The target is a peptidase S26 domain-containing protein from Agaricales, possibly just one domain of it.

Target sequence: MWMRRSTCWTLLRTTRSYSWRPFRDVGGPLALSKRVAVRTLKVLNFLFAVHLFTTYVGRASFMSGPSMLPTLANSGEIVIEDCLTYRLFPSALARGDLITLESPIAPGRIICKRLIGLPGDIVCVDPTGEVAPSEEHVIVPKGHIWISGDNAAASRDSRMYGPVPIGLVKGRLFARIWPPRSFTVFKNETTYIQSS

Starting nanobody, numbered sequentially like the target: EVQLVESGGGVVQPGGSLRLSCAASGSISNFFLAAWYRQAPGKQRELVALINSIGHTNSADSVKGRFTISRVNAKDTVYLQMNSLRPEDTALYYCYMLYVSGDSEKDYWGQGTLVTVSS

Structure prediction before any mutation:
């Protein structure tokens, strides 16, 4: 069954008027530049929102270096950092947390270490005795933390440069997301309540 | 304002010794870290030696046993004793101090003192 000629012709005429319409909204340079400007502003707004989120809320980071072996591989891992919780709740940083911070000895370089001591804690300077007597202890000053790499032999940490100002902290590791077979949510055993 | 004044650089023959000093102008009696860095032409700045807030020292492996960092607490002066100098030690040497003033961390760099080891 084909449609009646009048119906088919009416549809073709409607289709013809679509194809015969001039591009009236293909305006001059001003209309095109307004569309480009709006899209550019939307892209810039999105990029700025991403920047704010990765600065203050959370970000993915590539991990490298031997200082956190075996907890973190020497290279090839991607972690998710929590950048918000410790800013909202100053007590959210806990002993045993994995943190990222600006290096005290290489300004501008971000390093990852384990938080060992909070302000007021008594910490052993070097339990191995290699760089300080194994019985030597210090009290972590107010506004400071004591940090250490999990691989002591390959770590430049508080055993070398002492207590670090807490203001250098940039984030707390939440999870390893790459490689997928090594997916792990980092949990602090001292504050962890087992739930299933 | 705190300024770091380096002195003691110069030209020395291989095997010679120099002692660099860094004095802080102003009242900084509570630094967390003092260090010496060096930058050779065309190379990145590298850490040479440090002394931390508890008085322990560390040196880079390339200078271990030859360079010694020390501190005079009463005067906030930091020294780098450089012995058995080699041509590869030729660089611009910078003093660095990290400390807290009030609620903020502040780092200070000296302007650098040139050490040249030439045969």
């Amino acid at each position: 069954m084909w449609m009646r000629r009048s119906t088919c012709w009416t549809l073709l005429r409607t289709t013809r008027s679509y194809s015969w319409r001039p591009f009236r909204d293909v305006g001059g340079p001003l209309a095109l530049s307004k569309r480009v400007a709006v899209r550019t502003l939307k892209v810039l707004n999105f990029l700025f929102a991403v920047h704010l989120f990765t600065t203050y809320v959370g970000r993915a980071s590539f991990m490298s270096g031997p200082s956190m072996l075996p907890t973190l591989a020497n290279s090839g891992e991607i972690v998710i950092e929590d950048c918000l919780t410790y800013r909202l709740f100053p007590s959210a940083l806990a002993r045993g947390d994995l943190i990222t911070l600006e290096s005290p000895i290489a300004p501008g370089r971000i390093i990852c270490k384990r938080l060992i001591g909070l302000p007021g804690d008594i910490v052993c300077v070097d339990p191995t005795g290699e760089v300080a007597p194994s019985e030597e202890h210090v009290i972590v000053p107010k506004g400071h933390i004591w940090i250490s790499g999990d691989n002591a032999a390959a770590s430049r940490d508080s055993r070398m440069y002492g207590p670090v100002p807490i203001g250098l902290v940039k984030g707390r590791l939440f999870a390893r997301i790459w490689p997928p077979r090594s997916f792990t949510v980092f949990k602090n055993e001292t504050t962890y309540i087992q739930s299933s | 304002e705190v300024q770091l004044v380096e002195s003691g650089g110069g030209v020395v023959q291989p095997g010679g010794s120099l002692r660099l000093s860094c004095a802080a102008s102003g009242s900084i009696s509570n630094f967390f870290l003092a260090a010496w860095y060096r930058q050779a032409p065309g190379k990145q700045r590298e850490l040479v030696a440090l002394i931390n807030s508890i008085g322990h020292t560390n040196s880079a492996d390339s200078v271990k046993g030859r360079f010694t960092i020390s501190r005079v607490n009463a005067k906030d002066t930091v020294y780098l004793q450089m012995n058995s100098l080699r041509p590869e030690d030729t660089a611009l040497y910078y003093c660095y101090m990290l400390y807290v003033s009030g609620d903020s961390e502040k780092d200070y760099w000296g302007q650098g003192t040139l050490v040249t080891v030439s045969s």

All structures and binding effects here are computed rather than measured, so they may be mistaken.

The first mutant is H56K, in the binder's CDR2, where histidine lies against target V125 and hydrogen-bonds to E136. The substitution makes for a worse predicted binder. No reliable pose emerges, so the cause is uncertain, but a flexible lysine may be a poor stand-in for the ring, even near a glutamate.

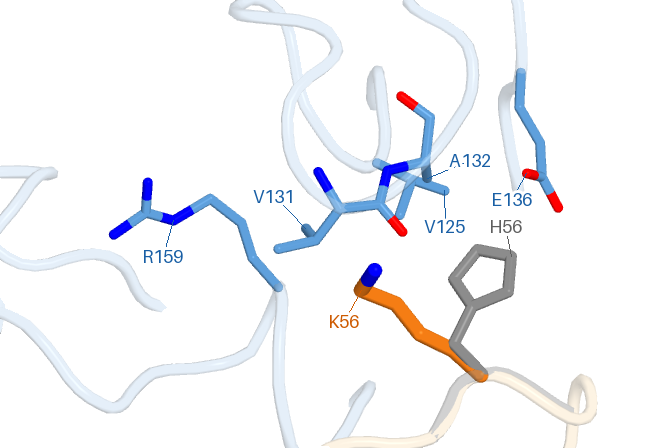
H56K overlaid on the earlier pose near V125 and E136, with the old side chain gray, the new one orange and target residues blue. These views use one predicted model apiece and draw its polar contacts as dashes; only those that persist from model to model count as bonds in the text.

L50Q and N52Q come together in CDR2. Binder L50 rests on target M160, while N52 hydrogen-bonds to the M160 backbone and touches Y161 and G162. The predicted effect on binding is detrimental, and the model cannot place the binder with confidence. Either added polarity at 50 or extra length at 52 could be responsible.

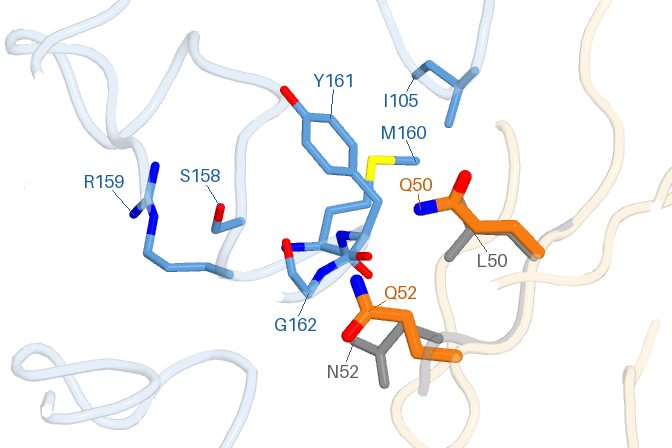
L50Q and N52Q overlaid on the earlier pose beside target M160, Y161 and G162.

Next, F32H in CDR1 is paired with Y96I in CDR3. Binder F32 contacts target H144 and P165, and Y96 lies against P107 while hydrogen-bonding to the P104 backbone. Predicted affinity is compromised, with no dependable pose. Two proline contacts are altered at once, so neither substitution can be singled out.

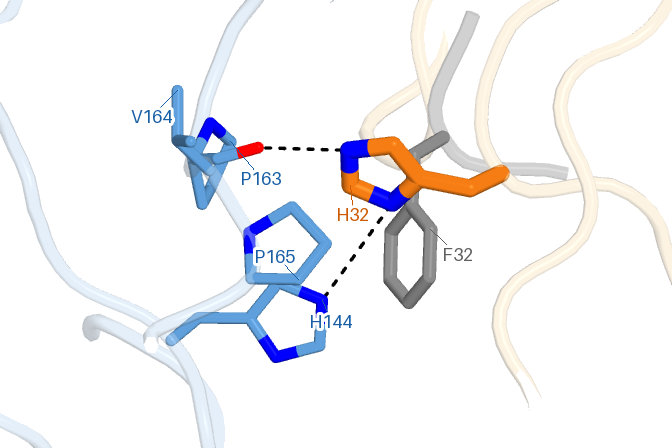
F32H near target H144 and P165.

F32L with L98N changes that same phenylalanine, along with a CDR3 leucine that sits on target P104. The pair makes for a weaker binder in the prediction, and the docking is uncertain. Losing an aromatic face or putting an amide against proline might each cost nonpolar contact.

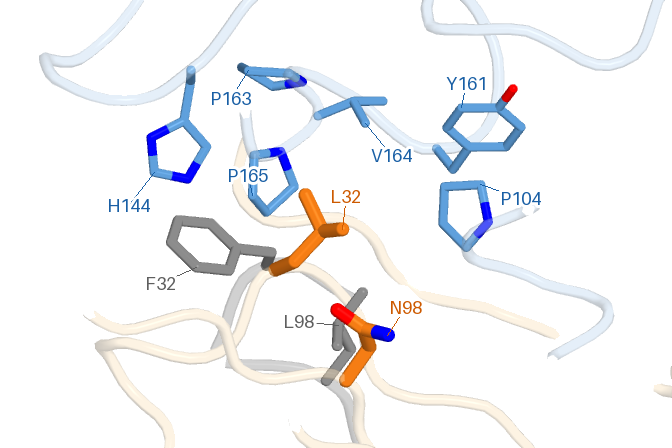
F32L and L98N near target P104, H144 and P165.

Y96I alone replaces the tyrosine that reaches target P104 and P107. Its computed effect on binding is unfavorable, again without a trustworthy pose. Short, branched isoleucine may fit poorly here, and it cannot make the tyrosine's hydrogen bond. Since it hurts by itself, the earlier pairing says little about F32H.

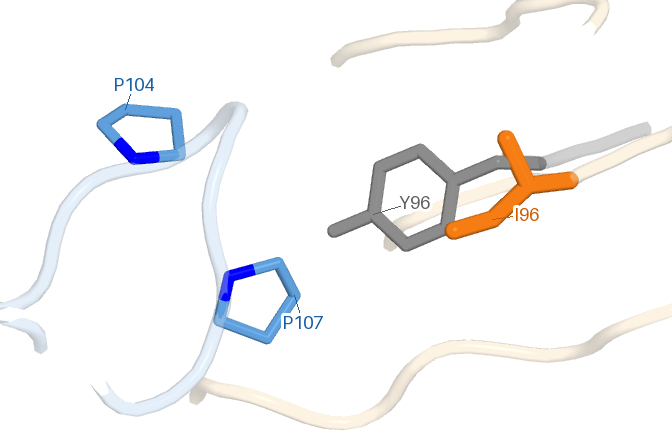
Y96I beside target P104 and P107.

Y96N and L98Q put amides at the two CDR3 positions that meet target P104, with Y96 also covering P107. Predicted affinity drops, and no clear binding mode appears. Two polar groups probably suit this proline-rich loop poorly, though their effects cannot be separated.

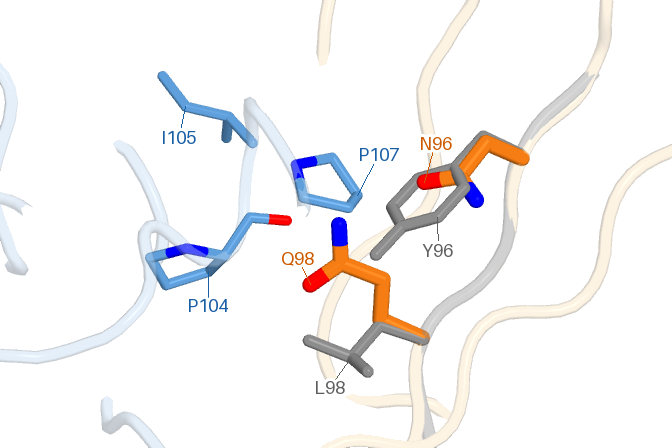
Y96N and L98Q overlaid on the earlier pose near target P104, I105 and P107.

N58V changes a CDR2 asparagine that leans on target M160. The result is a poorer predicted binder with no settled pose. Valine seems a reasonable partner for methionine, so the contacts do not explain this, although branching close to the backbone may be awkward.

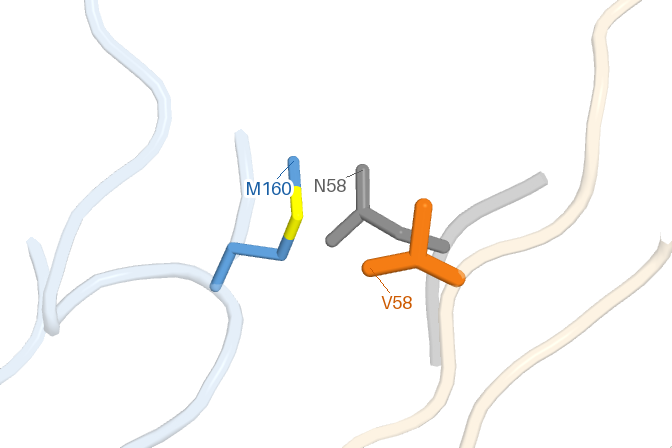
N58V next to target M160.

N52Y puts a large ring where the binder's asparagine hydrogen-bonds to the target M160 backbone and touches Y161 and G162. The modelled effect on binding is harmful, and the placement is unreliable. As with glutamine, a longer side chain may not fit so near the target's main chain.

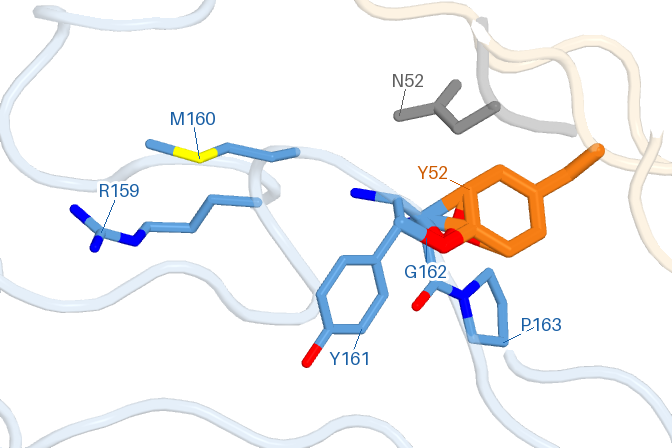
N52Y near target M160, Y161 and G162.

L50I only moves a branch in the side chain resting on target M160. Expected affinity is reduced, and no convincing complex forms in the model. Isoleucine is just as hydrophobic as leucine, which suggests that shape matters here.

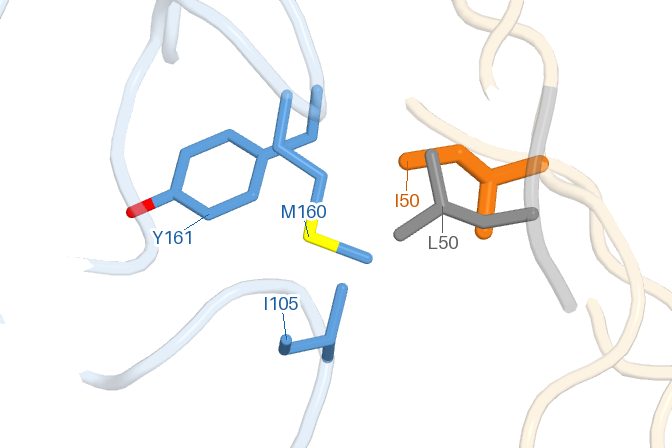
L50I beside target I105, M160 and Y161.

L50Y tries an aromatic ring at that same M160 contact. It makes for a worse predicted binder, also without a credible pose. The site may be too snug for tyrosine, and the starting sequence is still the working design.

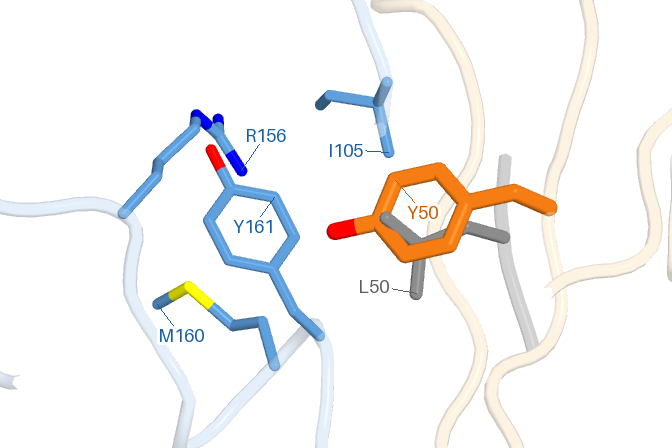
L50Y among target I105, R156, M160 and Y161.

D107H changes a CDR3 aspartate that only grazes target P107. The predicted effect on binding is favorable, and this mutant becomes the working design. The histidine lies against P107 and hydrogen-bonds to target E102. Elsewhere, binder L50 gains target Y161, V100 gains L168, and N52 moves its backbone hydrogen bond from M160 to Y161, while L33 loses P104 and Y161. The likely benefit is that a ring now covers the proline and a negative charge near E102 is gone.

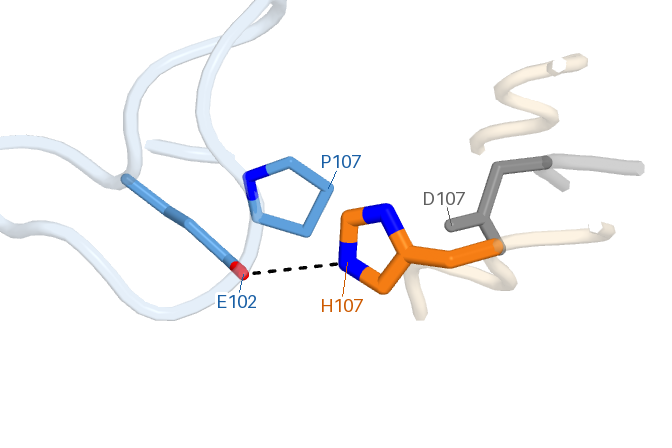
D107H with target E102 and P107.

L98I and H107Y follow in CDR3, where the leucine touches target P104 and the histidine engages E102 and P107. Predicted affinity is essentially unaltered, so neither is kept. Isoleucine still meets P104, and tyrosine reproduces both histidine contacts, while several neighboring contacts revert to their starting arrangement. A hydrogen-bonding ring of either kind seems to serve at 107.

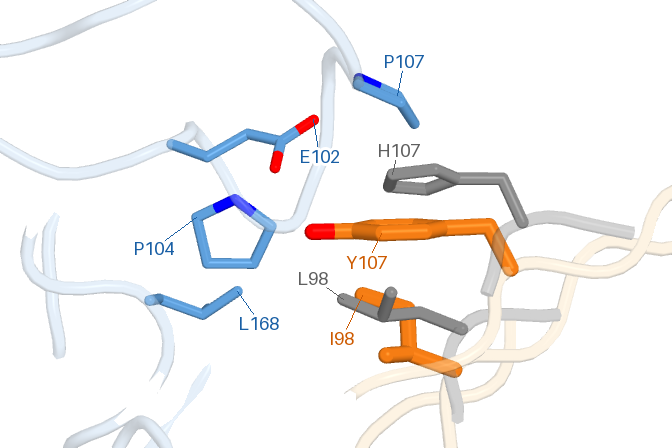
L98I and H107Y near target E102, P104 and P107.

N58F comes with Y96H. Binder N58 touches target M160, and Y96 contacts P107 and the P104 backbone. Together they make for about the same predicted binder, and the working design stays put. F58 spreads across target V131, R159 and M160, whereas H96 hardly reaches either proline. A gain may be cancelling a loss, or both may matter little.

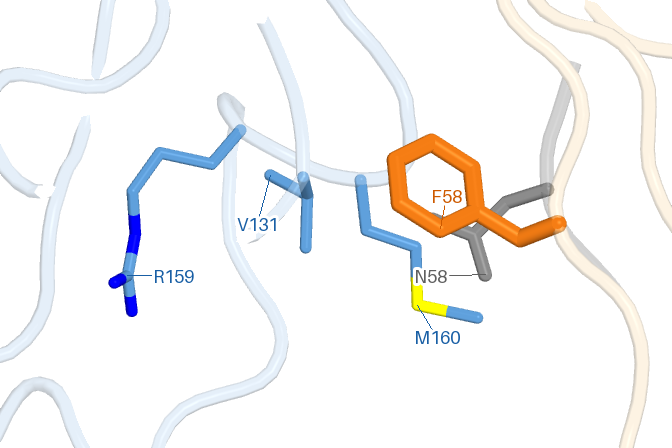
N58F against target V131, R159 and M160.

L50Q is now tried alone, on a leucine that contacts both target M160 and Y161. The predicted effect on binding is severely detrimental, leaving no reliable pose. A polar amide probably sits badly on this hydrophobic patch. Taken with the isoleucine and tyrosine results, the position appears to need both leucine's shape and its nonpolar character.

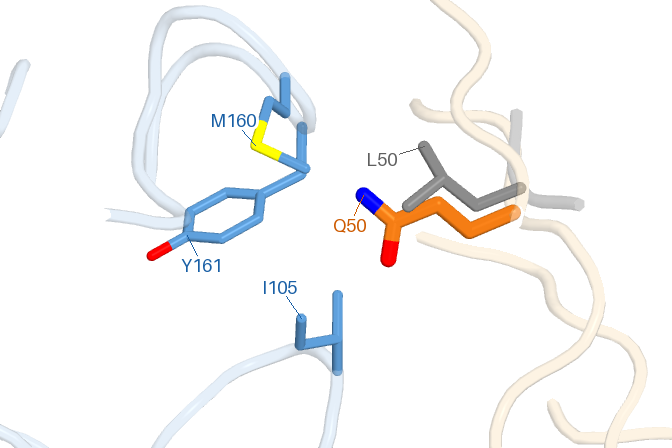
L50Q beside target I105, M160 and Y161.

I54F enlarges a CDR2 residue that touches target P163 in the working design. Predicted affinity is improved, and the substitution is carried forward. The phenylalanine reaches target P141 and H144, while binder H56 picks up Y161 and H107 packs against E102. The flat ring plausibly covers a proline and histidine surface that isoleucine is too short to use.

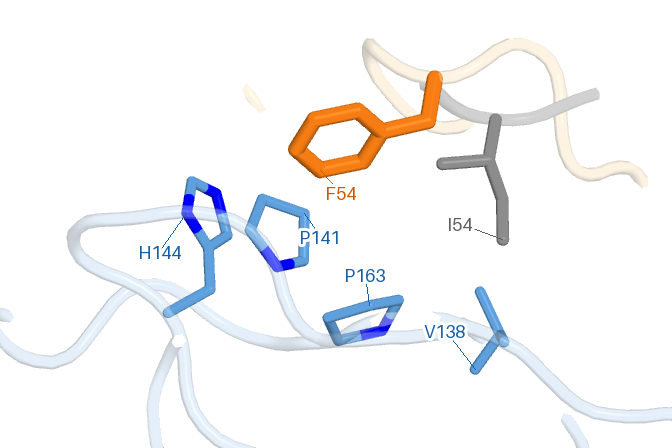
I54F near target P141, H144 and P163.

S53K in CDR2 is combined with Y96M in CDR3. The serine has no lasting target contact, and the tyrosine at this point rests on target P107. The pair makes for a better predicted binder, and both join the working design. Direct contacts hardly explain it, as K53 only brushes target H144 and M96 only brushes P104 and I105.

The changes around them may matter more. Binder F54 adds target P163, F32 loses P104, and H107 trades its hydrogen bond to E102 for one to the P104 backbone. Flexible methionine might leave H107 room to settle, but neither substitution can be credited alone.

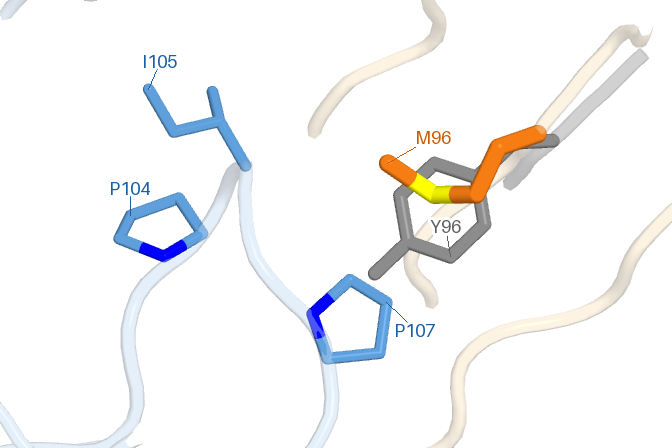
Y96M near target P104, I105 and P107.

L33H and F54W change a CDR1 leucine on target I105 and the CDR2 ring on P141, H144 and P163. The computed effect on binding is strongly unfavorable, and both are dropped. The binder adopts a different pose, with H33 on target Y161 and W54 on V125, A132, P133 and E136. Tryptophan may be too large for the phenylalanine's site, or histidine too polar for I105.

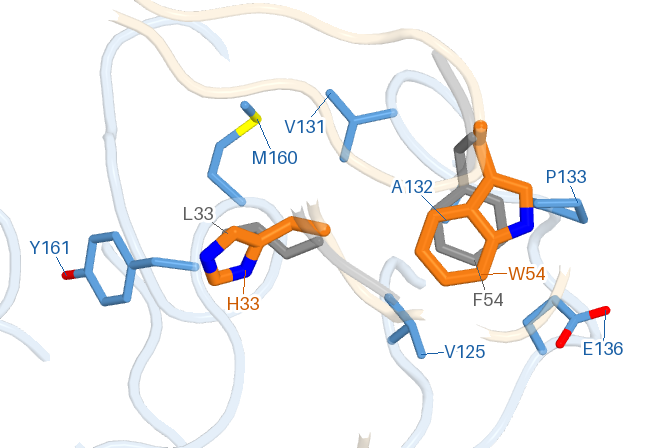
L33H and F54W near target V125, P133, E136 and Y161, with the old binder overlaid on the new pose.

E105S shortens a CDR3 glutamate that forms a salt bridge with target K170 and touches L168, but also presses against the similarly charged E102. Predicted affinity is about unchanged, so the glutamate stays. Binder S105 and H107 both hydrogen-bond to E102, while N58 loses its bond to the M160 backbone. Relief from repulsion probably just offsets the lost salt bridge and packing.

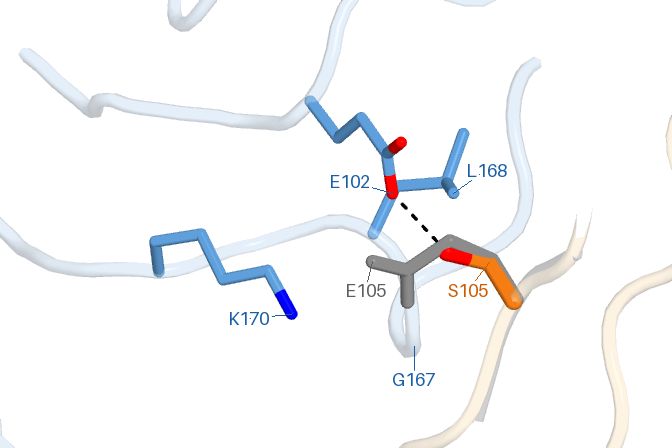
E105S among target E102, L168 and K170.

The best design carries S53K, I54F, Y96M and D107H. It is predicted to bind far better than the starting nanobody, with a confidently modelled interface.

Its sequence: EVQLVESGGGVVQPGGSLRLSCAASGSISNFFLAAWYRQAPGKQRELVALINKFGHTNSADSVKGRFTISRVNAKDTVYLQMNSLRPEDTALYYCMMLYVSGDSEKHYWGQGTLVTVSS

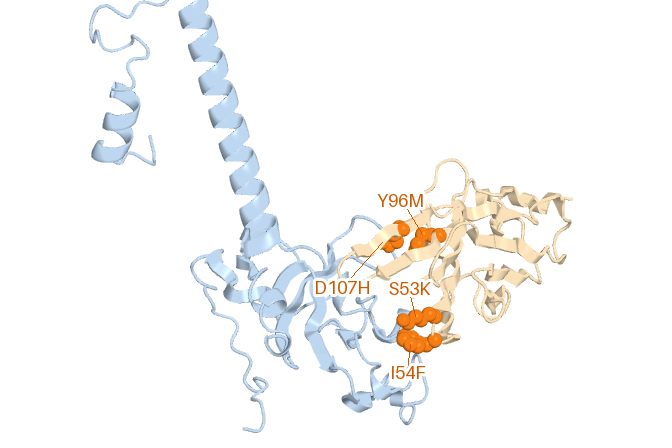
The whole final complex, with the target pale blue, the binder pale orange and side chains that differ from the start as orange spheres.

For this target, the predictions favor nonpolar cover for its prolines and hydrogen bonds to its exposed backbone. On the target loop from E102 to P107, that means an uncharged, hydrogen-bonding ring at binder 107 and aliphatic side chains at 33 and 98. Framework Y37 bonds to the I105 backbone and W109 covers P107, though neither was varied.

Around target M160 and Y161, the favored arrangement is leucine at binder 50, a compact asparagine at 52, and H56 and N58 bonding to the backbone. Phenylalanine at 54 covers target P141, H144 and P163, while F32 and V100 meet P165. Position 105 accepts glutamate or serine, and 96 can do without tyrosine once H107 is present, at least in the pairings tried.

The predictions argue against aspartate at binder 107, a polar, bulkier or differently branched residue at 50, tyrosine at 52, lysine at 56, valine at 58 and isoleucine at 96. Several of those warnings come only from the starting background, and the case against H33 or W54 rests on one mutant containing both.